# Side-chain changes at the interface of a nanobody and a Butyrivibrio peptidase-domain protein

The target is a peptidase S24/S26A/S26B/S26C domain-containing protein from Butyrivibrio, with this sequence: MMEQPGNRDEMIHTDAWMPIYLEGLKEGKKVKLTPFGFSMYPILVGGRDSLILNKIDRKLKRGDICLYRRDTGIYVTHSVHHVDKTGIYLLGESQTGIEGPLSMDHMLAYAEGFIRKGKLYSCSNSLYRFFHEIWMILRPVRPVLIKAYRKVMKY

The starting binder is a nanobody (VHH) of 125 residues: DVQLVESGGGLVQPGGSLRLSCAASGFTFSIYYMGWFRQAPGKEREFIGAIRLSSGTTYYAVSEKGRFTISRDNSKNTLYLQMNSLRPEDTAVYYCAAPGVDPNSGIFWGDRHYWGQGTLVTVSS

Folding the sequences together gives this model.
Amino acid sequence: MMEQPGNRDEMIHTDAWMPIYLEGLKEGKKVKLTPFGFSMYPILVGGRDSLILNKIDRKLKRGDICLYRRDTGIYVTHSVHHVDKTGIYLLGESQTGIEGPLSMDHMLAYAEGFIRKGKLYSCSNSLYRFFHEIWMILRPVRPVLIKAYRKVMKY
Amino acid sequence: DVQLVESGGGLVQPGGSLRLSCAASGFTFSIYYMGWFRQAPGKEREFIGAIRLSSGTTYYAVSEKGRFTISRDNSKNTLYLQMNSLRPEDTAVYYCAAPGVDPNSGIFWGDRHYWGQGTLVTVSS
């Protein structure tokens, strides 16, 4: 793999195009995004892996990967930790802190699938959801696990 | 596959107006939106706005102050940027861009865009 000097910064411009992609979602189009600085490491690695986003056409539930907009205007992708009467709570795959509650007004899309190392997977795949759930349960020890993972994988 | 060519740049005095054009050619039915960016010397490329080709609906960056108007002519596959009340701070290379759509799946390529080569606009007395 060659580095991309000087260059294609397609990921930097994704936020600028986001209103266009959101309109496309409302029309029934799907959007493939490859986030640059991805907080769902190590399940999804920024620059390498992509999400296939769909408009929110069902109730959000634990384990969904959602695109949402913070009050700061920043677009973020995180997993739904839980939903209750106060709102939606979210957790990045590499984080231990839970963000929320957020109202549905902040929720823009959910991932129906992802492309990991060039292969397409459904977010409804049972094996994926099993490992994703384990990773969410391990939330309190994620910093230790991520440190160990980086030493072994030399990232 | 898709080529975008900007034109209409040049030297203009402060307070003046200029209209940029972007001609799209090649495999253009894979483009649903087109937009304008600019890059001033020493700065990162900045979004100006975009247009949905089918409807003509425009979207402008939050920072845009209403001096620029985006339009298109679908019969010529051409995008326009009308710039009014130009200031020295508007000096930049202006780029036309379009996100692509996978023709088989209909999925927008959020991580892939077509870009023109840019056209230089200099605002100076």

Residues are numbered sequentially along each chain, not by an antibody scheme. No experiment stands behind the structures or binding outcomes described here; all are computed predictions.

The site has two parts. A helical stretch of the target presents the largely nonpolar W17, I20 and Y21 beside the acidic E23 and E27. A strand from K29 to L33, rich in lysine, pairs with the backbone of the binder's CDR3 loop. Each trial alters the best design so far, called the template, and is judged against it.

## 1. F108D and D111K

After F108D and D111K, the binder is predicted to bind more loosely. In the template, F108 rests against target Y21, G24, K29 and V31, while binder D111 forms a salt bridge with target K32 and a hydrogen bond with T34. The variant cannot be placed reliably on the target. A charge in a nonpolar patch and a lysine facing a lysine could both be costly, but this trial does not separate them.

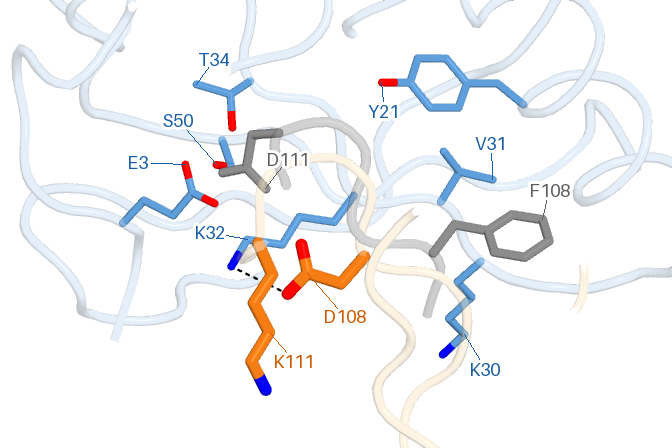
F108D and D111K, with old side chains in gray, new ones in orange, and target residues including Y21, V31, K32 and T34 in blue. The close-ups each come from a single predicted structure, whose polar contacts are dashed; the text counts only contacts that most of the models share.

## 2. A50L

If A50L were made, binding would be expected to stay about the same. This CDR2 position touches target I20 as either alanine or leucine, while binder F108 loses its contact with target G24. The larger side chain appears to fit without finding a new partner, and the template keeps alanine.

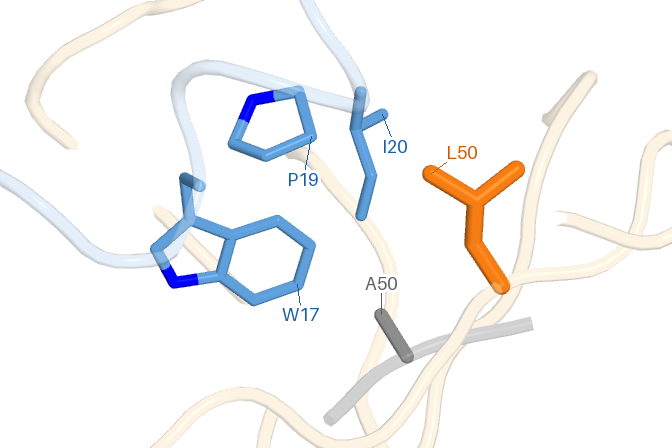
A50L beside target W17, P19 and I20.

## 3. Y33L

The predicted affinity of the Y33L variant comes out roughly even with the template's. In CDR1, tyrosine lies against target I20 and E23, whereas leucine reaches only I20; elsewhere, binder H113 gains nonpolar contact with target Y21. Covering I20 may be enough in this setting, but the change is not retained.

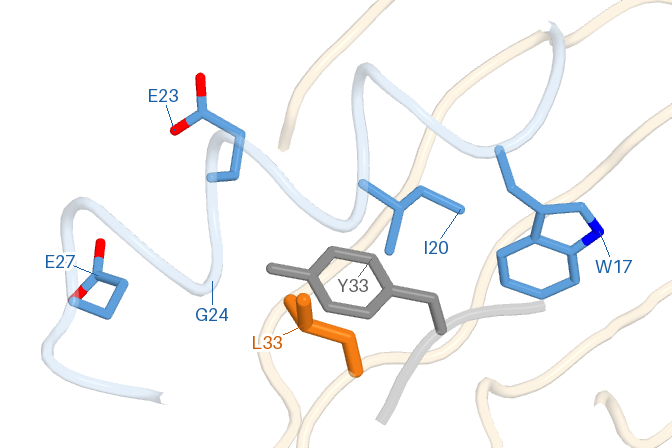
Y33L with target I20, E23, G24 and E27.

## 4. Y59H

In terms of predicted binding, Y59H leaves the binder on par with the template. The CDR2 ring exchanges contact with target E23 for contact with P19, a turn earlier on the helix. One contact seems to serve about as well as the other, and Y59 stays.

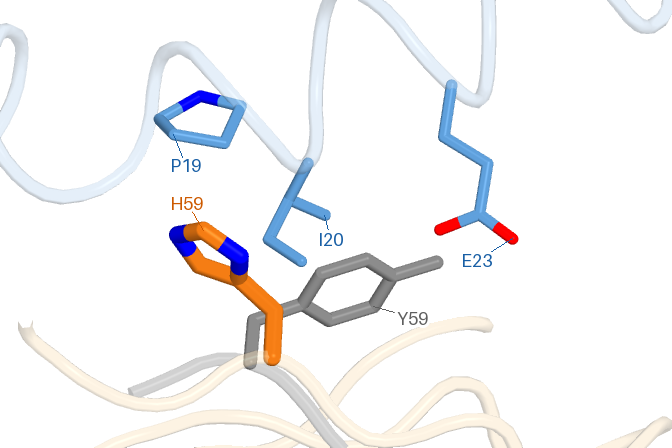
Y59H near target P19, I20 and E23.

## 5. A97K

The A97K variant is predicted to be a worse binder than the template. At the base of CDR3, the methyl group of A97 meets the indole ring of target W17. With lysine, no dependable binding arrangement emerges. A long, charged side chain probably lacks both room and water in this spot.

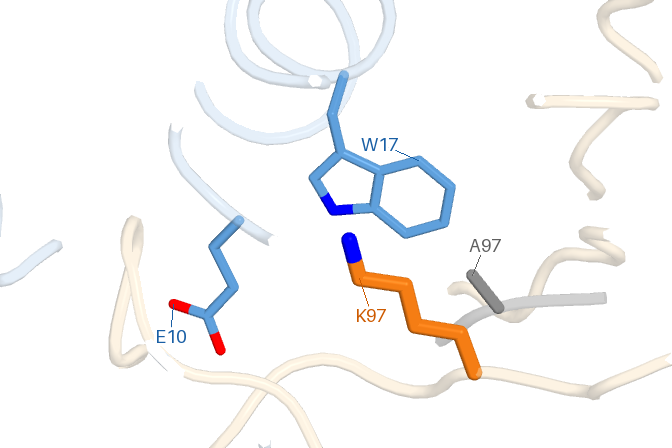
A97K with target E10 and W17.

## 6. R52Q and F108R

After R52Q and F108R, the binder is expected to hold the target less tightly. Binder R52, in CDR2, forms a salt bridge with target E27 that neutral glutamine cannot reproduce. Arginine at binder position 108 would replace an aromatic ring with a positive charge near target V31 and K29. Either change could be responsible, and the modelled complex is too uncertain to show new contacts.

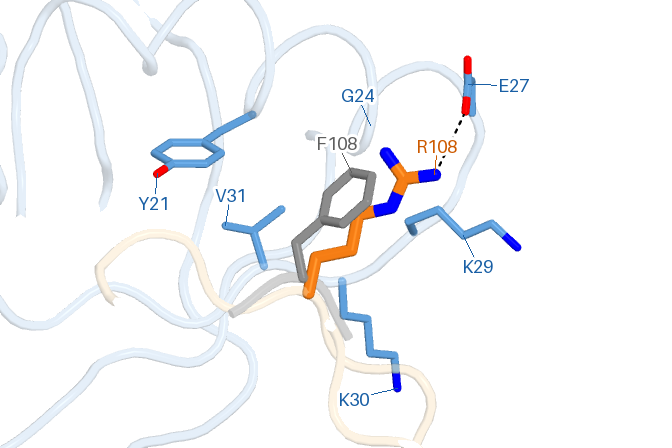
F108R among target Y21, G24, K29 and V31.

## 7. I107R and W109D

If I107R and W109D were made, predicted binding would be greatly improved. Binder I107 lies along target K30, V31 and K32; arginine keeps the K30 contact and extends to target I52. Binder W109 only grazes target Y21 and K32, whereas aspartate forms a salt bridge with K32. The backbone of binder G110 gives up a hydrogen bond to target Y21.

Replacing a bulky, little-used ring with a complementary charge is a plausible source of the gain, although the arginine's longer reach may also contribute. Both changes are carried into the new template.

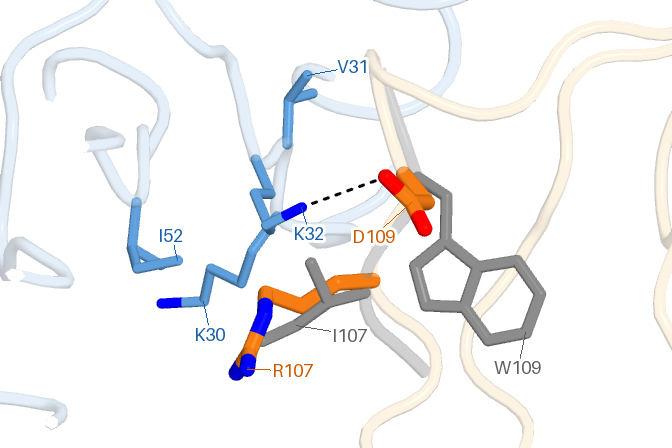
I107R and W109D alongside target K30, V31, K32 and I52.

## 8. G106D

Set against the new template, the computed affinity of the G106D variant comes out about even. The CDR3 glycine hardly reaches target K29, while aspartate forms a salt bridge with it. The cost of shedding water, or of losing glycine's backbone freedom, may cancel the benefit. The template keeps G106.

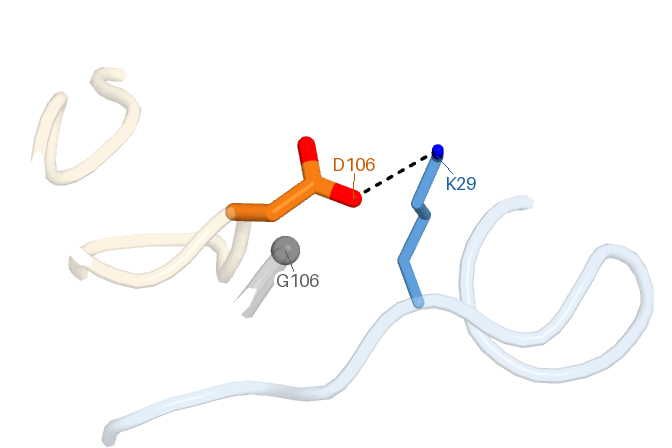
G106D next to target K29.

## 9. D109L

D109L is expected to make the binder inferior to the template. Leucine loses the salt bridge to target K32 and makes only glancing contact with that residue and Y21. Binder D111 also loses its bridge to K32. Because R107 is unchanged, this trial supports a contribution from D109 itself, probably through its charge.

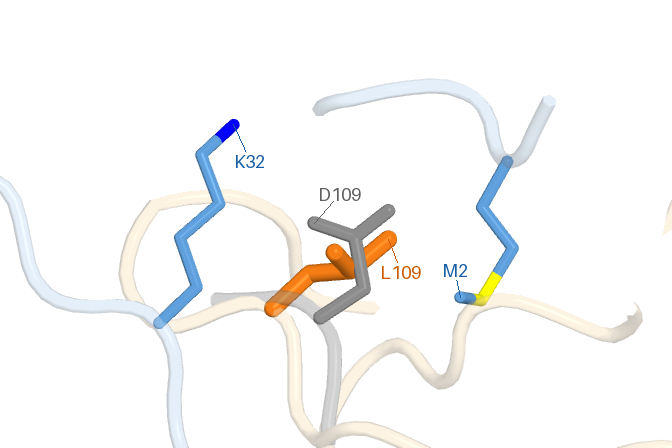
D109L with target M2 and K32.

## 10. G110I

The G110I variant is modelled as a weaker binder than the template. Isoleucine preserves glycine's backbone hydrogen bond with target K32 and adds contacts with target T14, M18, Y21, V31 and L33. Binder P99 also meets target Y21, and binder D111 bonds to the backbone of target T34. However, D111 loses its salt bridge to target K32, and binder Y33 loses a hydrogen bond to target E27. The added bulk may displace polar interactions worth more than the new contacts.

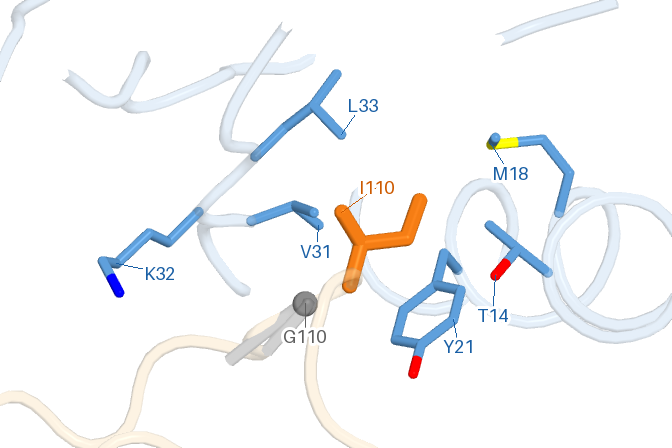
G110I among target T14, M18, Y21, V31, K32 and L33.

## 11. D109Y and D111T

After D109Y and D111T, the binder is predicted to bind far more loosely. Both template aspartates form salt bridges with target K32, and D111 also hydrogen-bonds to target T34. Neither replacement is charged, and the variant has no trustworthy placement. The result is consistent with K32 needing acidic partners, although the share of each change is unknown.

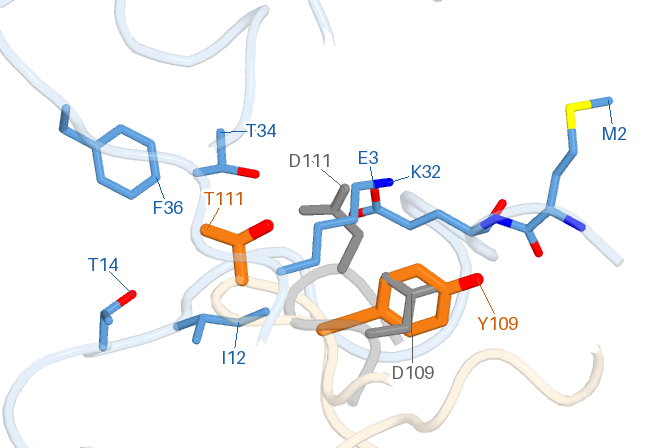
D109Y and D111T with target residues including I12, T14, K32 and T34.

## 12. G106N and F108Y

If G106N and F108Y were made, binding would be expected to suffer. Where glycine scarcely meets the target, asparagine hydrogen-bonds to target K29 and to the backbones of G28 and K30. Tyrosine keeps the phenylalanine's contacts with target Y21, K29 and V31, and binder D111 engages target T34 more fully. The contacts do not explain the decline. Burial of the new hydroxyl and strain in the loop are possibilities.

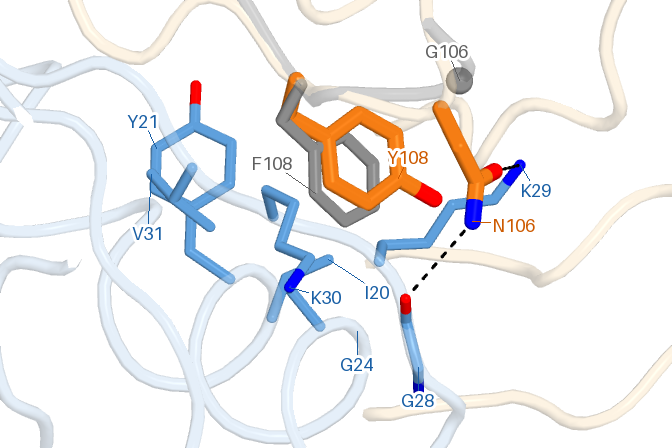
F108Y and G106N near target Y21, G28, K29, K30 and V31.

## 13. Y33Q and D111Q

With Y33Q and D111Q, predicted affinity comes out behind the template's. Binder Q33 still touches target I20 but lacks the tyrosine's hydrogen bond to E27. Binder Q111 merely brushes target T34, losing both that hydrogen bond and the salt bridge to K32. A new contact between binder Y59 and target P19 apparently does not compensate, and either change may account for the loss.

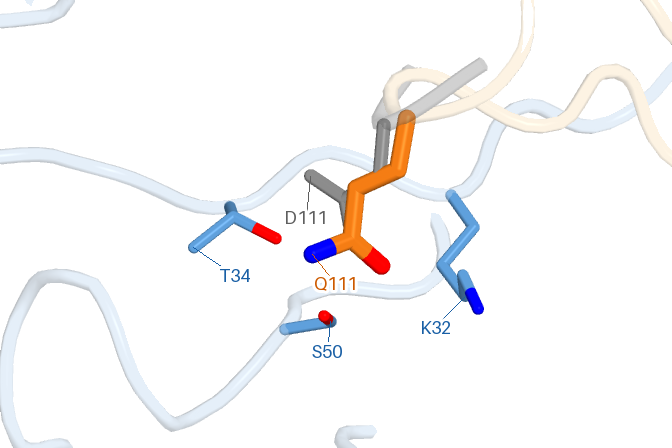
D111Q beside target K32, T34 and S50.

## 14. F108D

In terms of predicted binding, F108D alone makes the binder far inferior to the template. The phenylalanine ring sits against target Y21, K29 and V31, while its backbone pairs with target K30 and K32. The aspartate variant yields no reliable complex. This isolated change suggests that the ring anchors CDR3 between helix and strand, and that nearby lysines do not make the position suitable for an acid.

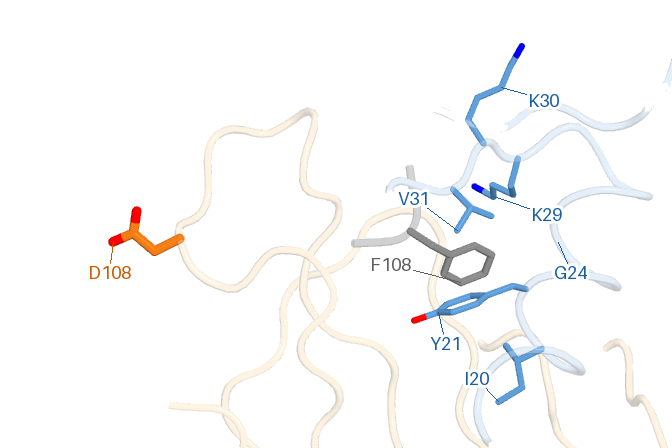
F108D laid onto the earlier design's pose, with target residues including Y21, K29 and V31.

## 15. V101F

The V101F variant is predicted to be a better binder than the template. This CDR3 valine has no persistent contact with the target, whereas phenylalanine reaches target K29, probably lying along the nonpolar part of the lysine. Binder Y32 also gains a hydrogen bond to target E27, and binder Y33 and P99 gain contacts with target G24 and Y21, respectively. The ring may help seat both loops against the site, and the change is kept.

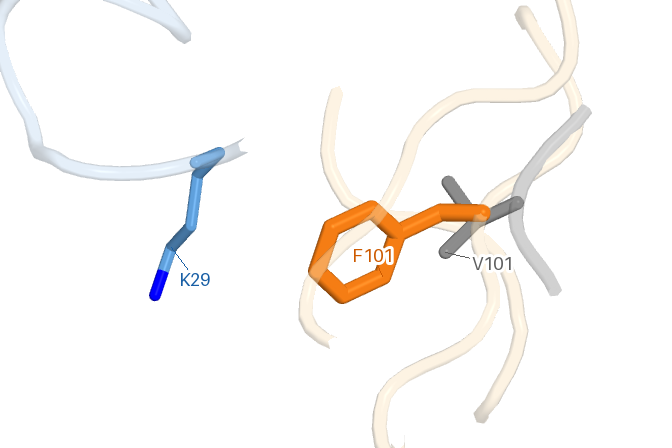
V101F next to target K29.

## The final design and the target's preferences

The best design overall carries V101F, I107R and W109D. It is predicted to bind far better than the starting nanobody, with moderate confidence in the modelled interface.

Its sequence is: DVQLVESGGGLVQPGGSLRLSCAASGFTFSIYYMGWFRQAPGKEREFIGAIRLSSGTTYYAVSEKGRFTISRDNSKNTLYLQMNSLRPEDTAVYYCAAPGFDPNSGRFDGDRHYWGQGTLVTVSS

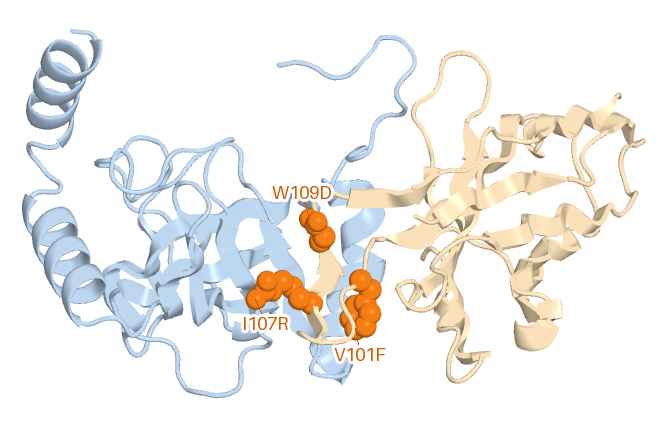
The whole final complex, with the target in pale blue, the binder in pale orange, and the side chains changed by V101F, I107R and W109D as orange spheres.

The predictions favor a CDR3 that pairs its backbone with the target strand and sets a phenylalanine, F108, against target Y21, K29 and V31. They favor aspartates at binder positions 109 and 111 to meet target K32, with glycine between them, and an aromatic ring at 101 against target K29. Binder R107 belongs to this arrangement, although its contribution is never isolated.

Along the target helix, alanine at binder position 97 suits target W17. Binder Y32, Y33, R52 and Y59 offer polar partners to target E27, while positions 33, 50 and 59 each tolerate the single change tried in the starting design.

The predictions argue against charge at binder position 108, lysine at 97, bulk at 110, and removal of the acids facing target K32. Extra contacts alone do not ensure better predicted binding, particularly when they come at the expense of those salt bridges.